A binder at this site on the YbjN domain-containing protein from Actinomycetota has to satisfy two kinds of chemistry at once. Aromatic and aliphatic side chains offer nonpolar surface to cover, but they lie among charged groups that are costly to bury without a partner.

The target sequence is: MADTAAIIESTLAGAELPWESPEPGSYVVQLPGTRKLSTTCSLKVGKHSLSVNAFVIRHPDENEAGVHRWLLERNLKLYGLGYAVDRLGDIYLTGRLPLAVVTPDELDRLLGTVLEAADGAFNTLLELGFADAIRREYAWRVSRGEPTRNLDAFTHLTRPSD

The starting binder is a nanobody (VHH): QLQLVETGGGLVKPGGSLRLSCVVSGFSLSRLDLAWVRQAPGKELEWVSTIDQGISVKYYEDSVRGRFTISTDNAKNTLYLQMSSLKPEDTAVYYCARAIGDDFVLPLGGSPWGQGTQVTVSS

Structure prediction before any mutation:
Amino acid sequence: MADTAAIIESTLAGAELPWESPEPGSYVVQLPGTRKLSTTCSLKVGKHSLSVNAFVIRHPDENEAGVHRWLLERNLKLYGLGYAVDRLGDIYLTGRLPLAVVTPDELDRLLGTVLEAADGAFNTLLELGFADAIRREYAWRVSRGEPTRNLDAFTHLTRPSD
Amino acid sequence: QLQLVETGGGLVKPGGSLRLSCVVSGFSLSRLDLAWVRQAPGKELEWVSTIDQGISVKYYEDSVRGRFTISTDNAKNTLYLQMSSLKPEDTAVYYCARAIGDDFVLPLGGSPWGQGTQVTVSS
Repeated sequence: MADTAAIIESTLAGAELPWESPEPGSYVVQLPGTRKLSTTCSLKVGKHSLSVNAFVIRHPDENEAGVHRWLLERNLKLYGLGYAVDRLGDIYLTGRLPLAVVTPDELDRLLGTVLEAADGAFNTLLELGFADAIRREYAWRVSRGEPTRNLDAFTHLTRPSD
Repeated sequence: QLQLVETGGGLVKPGGSLRLSCVVSGFSLSRLDLAWVRQAPGKELEWVSTIDQGISVKYYEDSVRGRFTISTDNAKNTLYLQMSSLKPEDTAVYYCARAIGDDFVLPLGGSPWGQGTQVTVSS
């Protein structure tokens, strides 16, 4: 545990990531993204393993089956992590590493993978799970002459097709 | 059925303080992530702050960090924005919103947005 905690703290400091430790052996890290402002990642040192949990997105408004299928298909491409749905329907990335393999390089790679997977999935998950809300907001903005720049990633949802 | 009321705006001098409130009835805020957005005259909607209630994290746009504080009172189904050290560039109509991620926001009750509350900072 002492070696693992030192590795975590030195890795986070070296990467200049914002972090805090709410209790011994627990770390909450903010991973800055480009599609999401930040991915909140929890690291917890257990007796035999390091647990990783990162928040991706809240429970979808719609198309739960399509969202879940997409997540399962993407899991085939992930290394050491998987998308998961909690009992409230919220979406996380989760994984566990044996303490023996926690090195500075492996931890840095893990954090990079978490960020890439959570940030990289964000627009697709919005599109699949919040399509109706996005369409309504776009239509409202158009009807008022308001800018639609923040919805540019969703043009195939917002194009007139009807 | 849905009622959403933004209040607490007004005219203040630079350096002043205001507390904005968003009171909602018809659905519960406690399972949502919540945000404030603002729109200055002639400008686009701008994200201001988000409170992620599920992981207990608050986010702020750079220009308001240290001056504004977002909070909730779930017993009153109310979202707050405490504003201090107000500047002329904070002049805008402020709206409450739902957040999906930290700065991706949508209207709380769906489109359209509510009426908002006007904040005017002028000497």

All structures here are generated by a model, and all binding outcomes are computed from them rather than measured. Numbering is sequential along each chain, not an antibody scheme. Each candidate is compared with its parent, the best design so far.

## Candidate 1: position 100

Swapping I to A at position 100, in CDR3, lowers predicted affinity. The isoleucine rests against the target's I57, L126 and F130, and the variant cannot be placed reliably. Alanine is probably too short to cover this hydrophobic patch, and I100 stays.

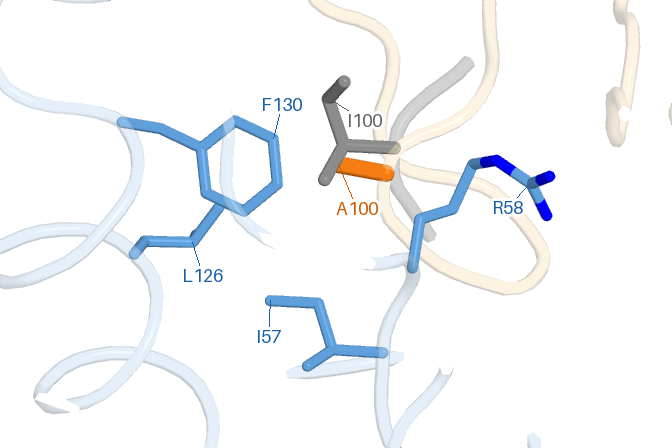
I to A at position 100 near target I57, L126 and F130, with the old side chain gray, the new one orange and target residues blue. Dashes in these pictures mark polar contacts in a single prediction; the description keeps to bonds found in a majority of the models.

## Candidate 2: position 111

With S to G at position 111, in CDR3, the nanobody should bind less avidly than the parent. The serine contacts target R136 and W140 and hydrogen bonds to the backbone and side chain of target E137. The variant's pose is uncertain, but glycine lacks the hydroxyl and may loosen the loop.

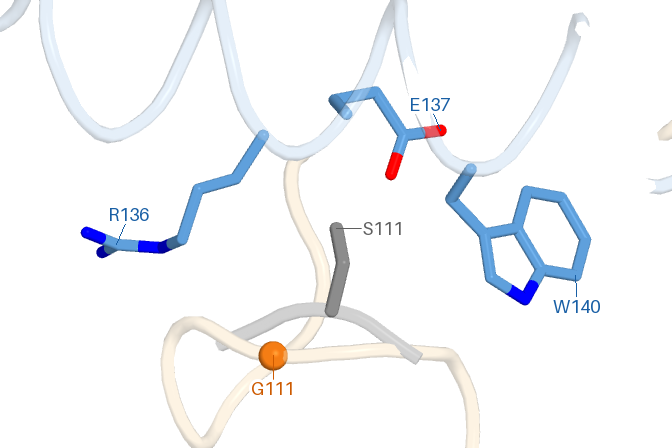
S to G at position 111, beside target R136, E137 and W140.

## Candidate 3: position 111

For S to R at position 111, computed affinity is lower than the parent's. Arginine could in principle pair with target E137, the serine's partner, but no dependable pose emerges. Its length, or repulsion from target R136, may be the obstacle.

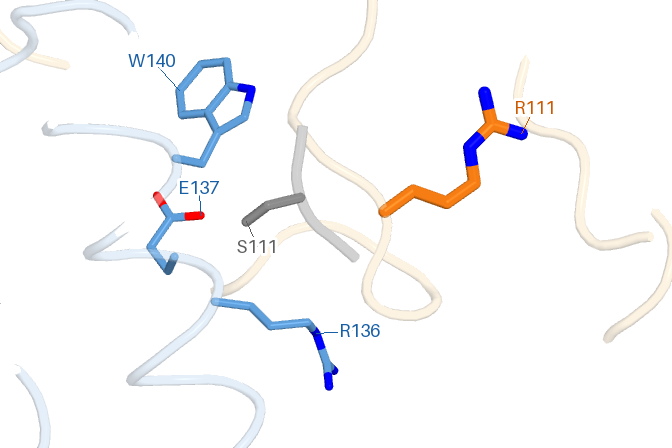
S to R at position 111, with target R136, E137 and W140.

## Candidate 4: position 111

Predicted affinity goes down with S to F at position 111. The ring cannot replace serine's hydrogen bonding to target E137, and no trustworthy pose shows it stacking on target W140. Together, the swaps here suggest that a small polar side chain suits this parent, which keeps S111.

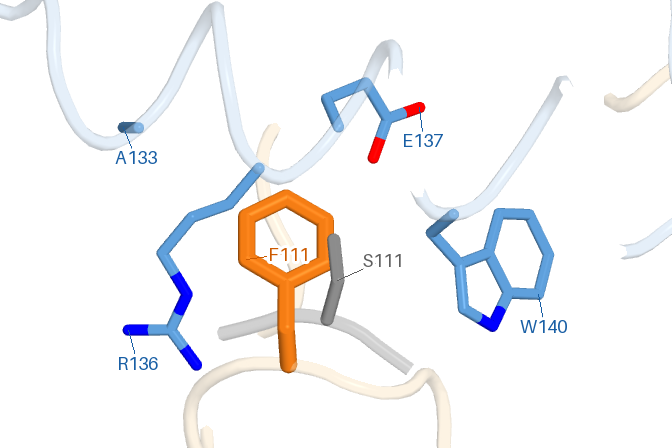
S to F at position 111, among target A133, R136, E137 and W140.

## Candidate 5: position 104

The mutant with F to R at position 104, in CDR3, should bind more avidly than the parent. Phenylalanine lies against target F122, L126, L151 and F154, whereas arginine hydrogen bonds to target N123.

Elsewhere, binder L45 gains contact with target E146. Binder I100 loses target I57, binder P112 loses target W140, and binder S111 loses its hydrogen bond to the target's E137 side chain. This exchange does not obviously explain the gain. R104 is carried forward.

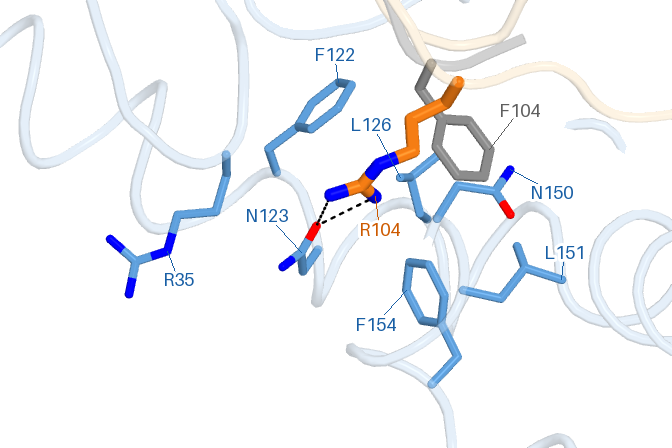
F to R at position 104, with target F122, N123, L126, L151 and F154.

## Candidate 6: position 104

For R to G at position 104, modelled affinity is far lower than the new parent's. Glycine has no side chain to reach target N123 and may make CDR3 more flexible. The variant finds no convincing placement.

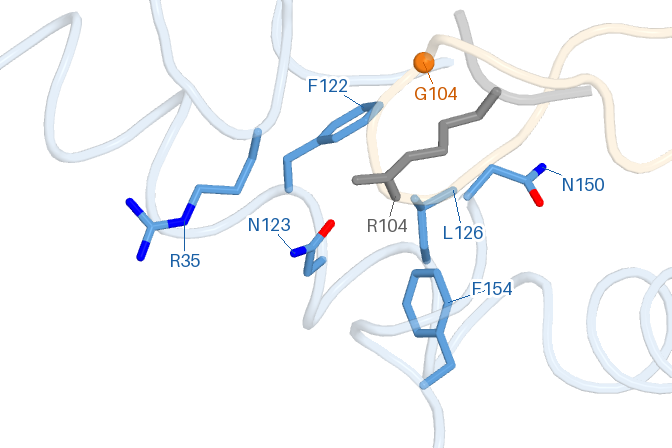
R to G at position 104, laid onto the parent's pose near target F122, N123 and L126.

## Candidate 7: position 98

Predicted affinity drops sharply with R to K at position 98, in CDR3. The arginine forms a salt bridge with target D61, while the lysine variant's contacts are unresolved. Since the charge is preserved, the reach or hydrogen-bonding geometry of arginine's guanidinium group probably matters.

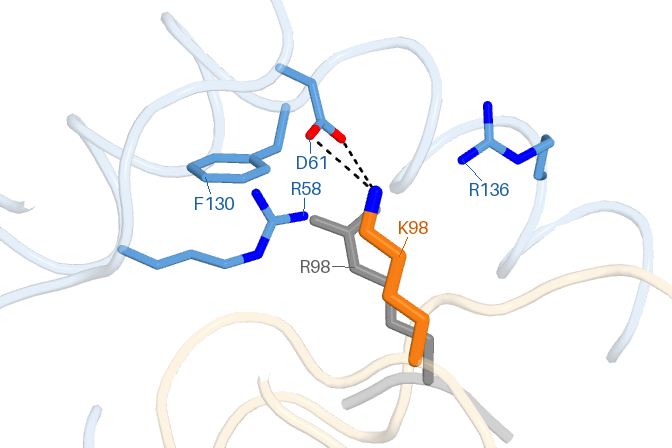
R to K at position 98, with target R58, D61, F130 and R136.

## Candidate 8: position 104

With R to S at position 104, the nanobody should bind far less avidly than the parent. Serine can hydrogen bond, but it is probably too short to reach target N123 as arginine does. The modelled complex is too uncertain to check this.

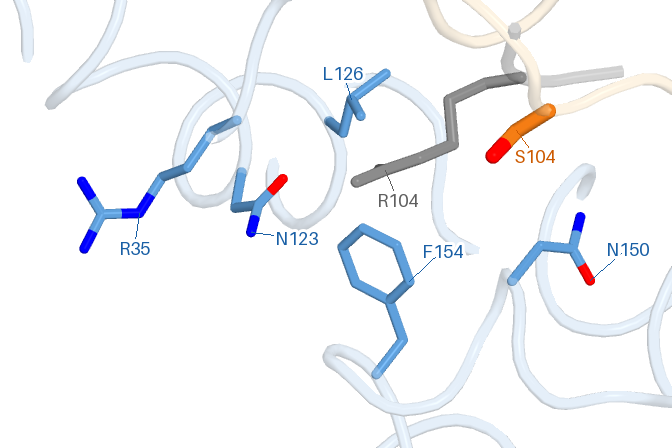
R to S at position 104, near target N123, L126 and F154.

## Candidate 9: position 104

For R to L at position 104, expected affinity is much lower than the parent's. Leucine cannot make the hydrogen bond to target N123, and no reliable pose shows nonpolar contacts replacing it. Arginine's advantage over F, G, S and L suggests a need for both length and a polar tip, and R104 stays.

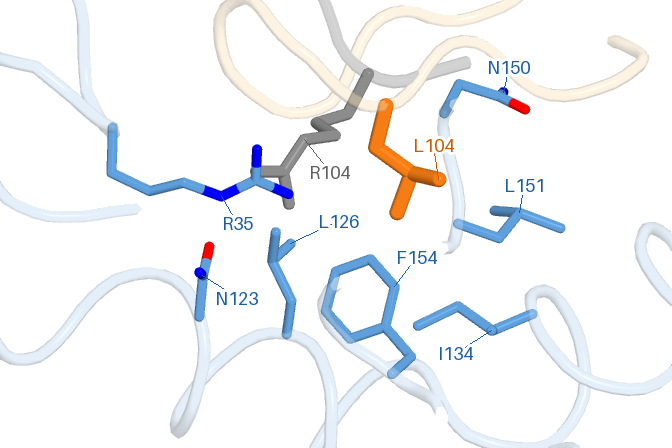
R to L at position 104, among target N123, L126, I134, L151 and F154.

## Candidate 10: position 100

Predicted affinity falls steeply with I to L at position 100. In this parent the isoleucine leans on target F130, and the variant has no well-defined pose. Leucine is the same size and similarly hydrophobic, so isoleucine's branching near the backbone may be what fits the patch or shapes the loop.

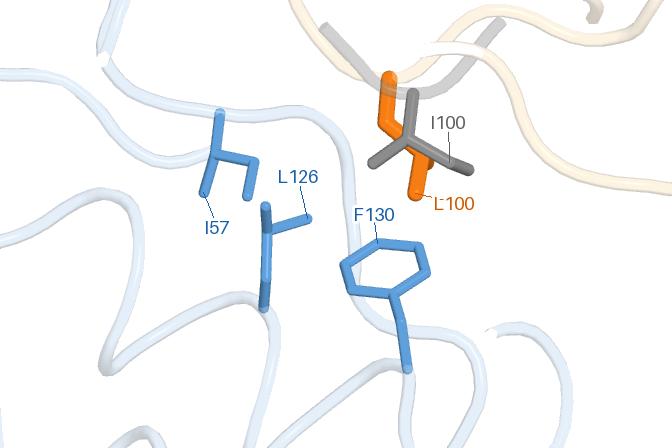
I to L at position 100, beside target I57, L126 and F130.

## Candidate 11: position 98

The mutant with R to Y at position 98 should bind much less avidly than the parent. Neutral tyrosine cannot keep the salt bridge to target D61, and the variant cannot be positioned with confidence. Alongside the lysine result, this points to a specific need for arginine, which is retained.

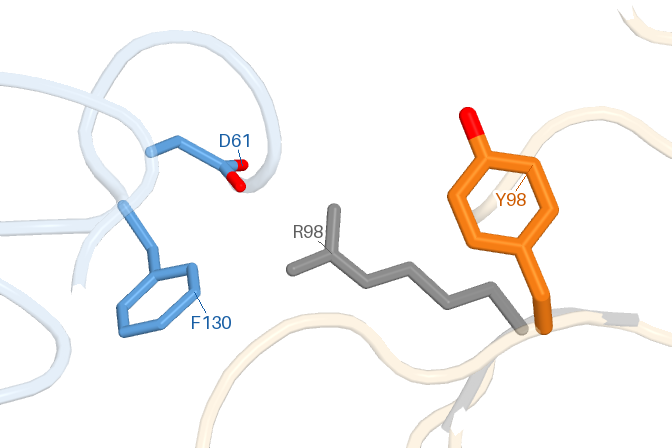
R to Y at position 98, laid onto the parent's pose near target D61 and F130.

## Candidate 12: position 31

For R to I at position 31, in CDR1, computed affinity is far below the parent's. The arginine hydrogen bonds to target H59 and lies along target L88. Isoleucine's placement is unclear, but it offers only a short nonpolar surface where a polar tip also seems useful. R31 stays.

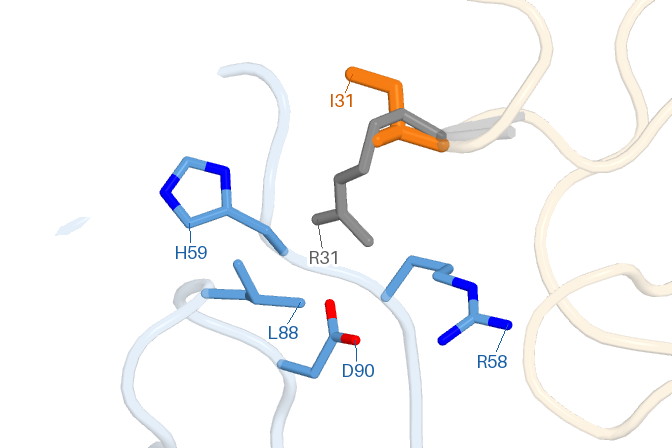
R to I at position 31, with target R58, H59, L88 and D90.

## Candidate 13: position 102

Predicted affinity goes up with D to L at position 102, in CDR3. Aspartate contacts target L37 and hydrogen bonds to the backbone of target L37 and S38, while leucine only grazes target K36, L37 and F122. These contacts do not account for the gain, though avoiding the cost of stripping water from a carboxylate might. L102 joins R104 in the parent.

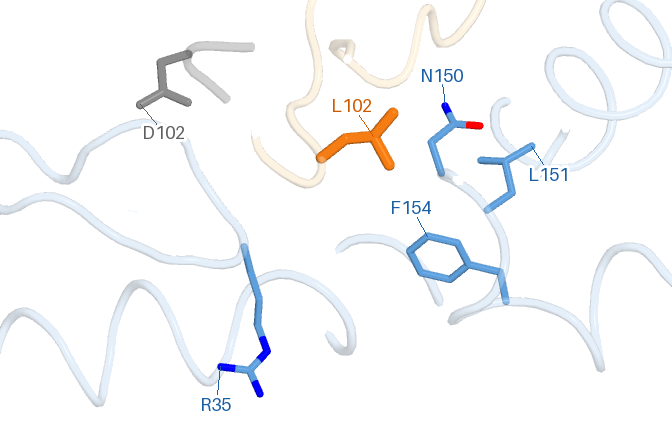
D to L at position 102, with the old binder laid onto the new pose near target R35, N150, L151 and F154.

## Candidate 14: positions 103 and 110

With D to G at position 103 and G to K at position 110, both in CDR3, the nanobody should bind far less avidly than the parent. Binder D103 only brushes target N150, and binder G110 skims target A133 and R136. The variant yields no credible pose. Lysine may repel target R136, or relocating a glycine may reshape the loop, but the effects cannot be separated. Neither swap is kept.

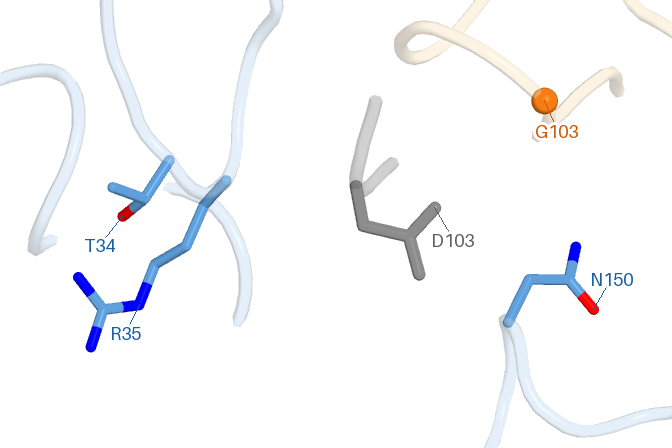
D to G at position 103, laid onto the parent's pose near target T34, R35 and N150.

## Candidate 15: positions 53 and 54

For Q to T at position 53 with G to A at position 54, both in CDR2, modelled affinity is higher than the parent's. Both old residues make only glancing contact with target R58. Now threonine hydrogen bonds to it, alanine's methyl group meets target F55, and binder S30 gains a backbone hydrogen bond to target R58. Compact side chains may seat the loop more closely, although neither swap can be credited alone. Both are kept.

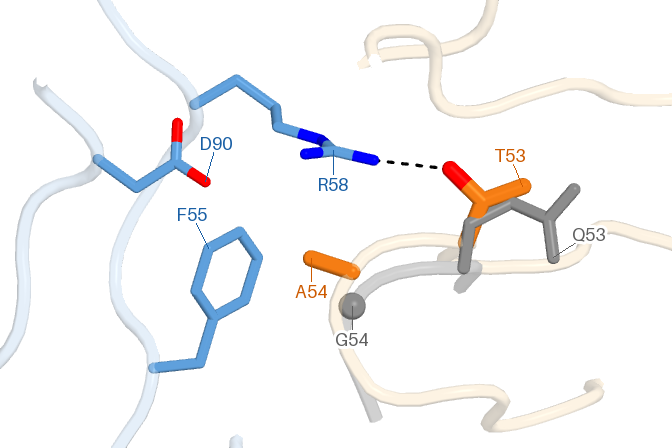
Q to T at position 53 and G to A at position 54, with target F55, R58 and D90.

## The resulting design

Candidate 15 is the best overall, carrying T53, A54, L102 and R104. Its predicted binding is far better than the starting design's, with moderate confidence in the modelled interface.

Its sequence is: QLQLVETGGGLVKPGGSLRLSCVVSGFSLSRLDLAWVRQAPGKELEWVSTIDTAISVKYYEDSVRGRFTISTDNAKNTLYLQMSSLKPEDTAVYYCARAIGLDRVLPLGGSPWGQGTQVTVSS

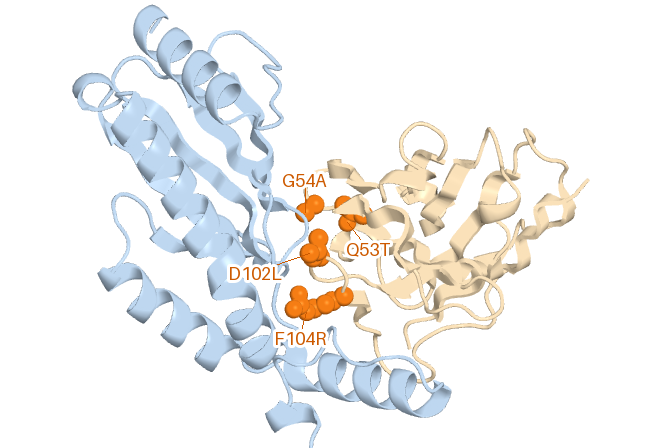
The whole final complex, with the target pale blue, the binder pale orange and side chains that differ from the start as orange spheres.

## What this target wants

The predictions favor specific polar partners around the target's R58, D61 and D90. Binder D33, T53 and the S30 backbone engage target R58, while binder arginines at 98 and 31 form salt bridges with target D61 and D90, respectively.

They also favor well-fitted nonpolar side chains: binder I100 against target L126 and F130, binder A54 and I55 against target F55, and binder W47, Y59 and L102 around target L37. On the framework, binder L45 and W113 cover target W140, and binder Q39 and E44 supply polar contacts to target R144, E146 and R149.

Arginine is the preferred residue among those tried at binder position 104, although it is not among the final model's main contacts and its role remains uncertain. Serine is preferred at 111, at least in the starting design. The predictions argue against replacing the binder's arginines at 31, 98 and 104, shrinking I100, or combining G103 with K110. Even conservative swaps, R to K at position 98 and I to L at position 100, carry a large predicted cost.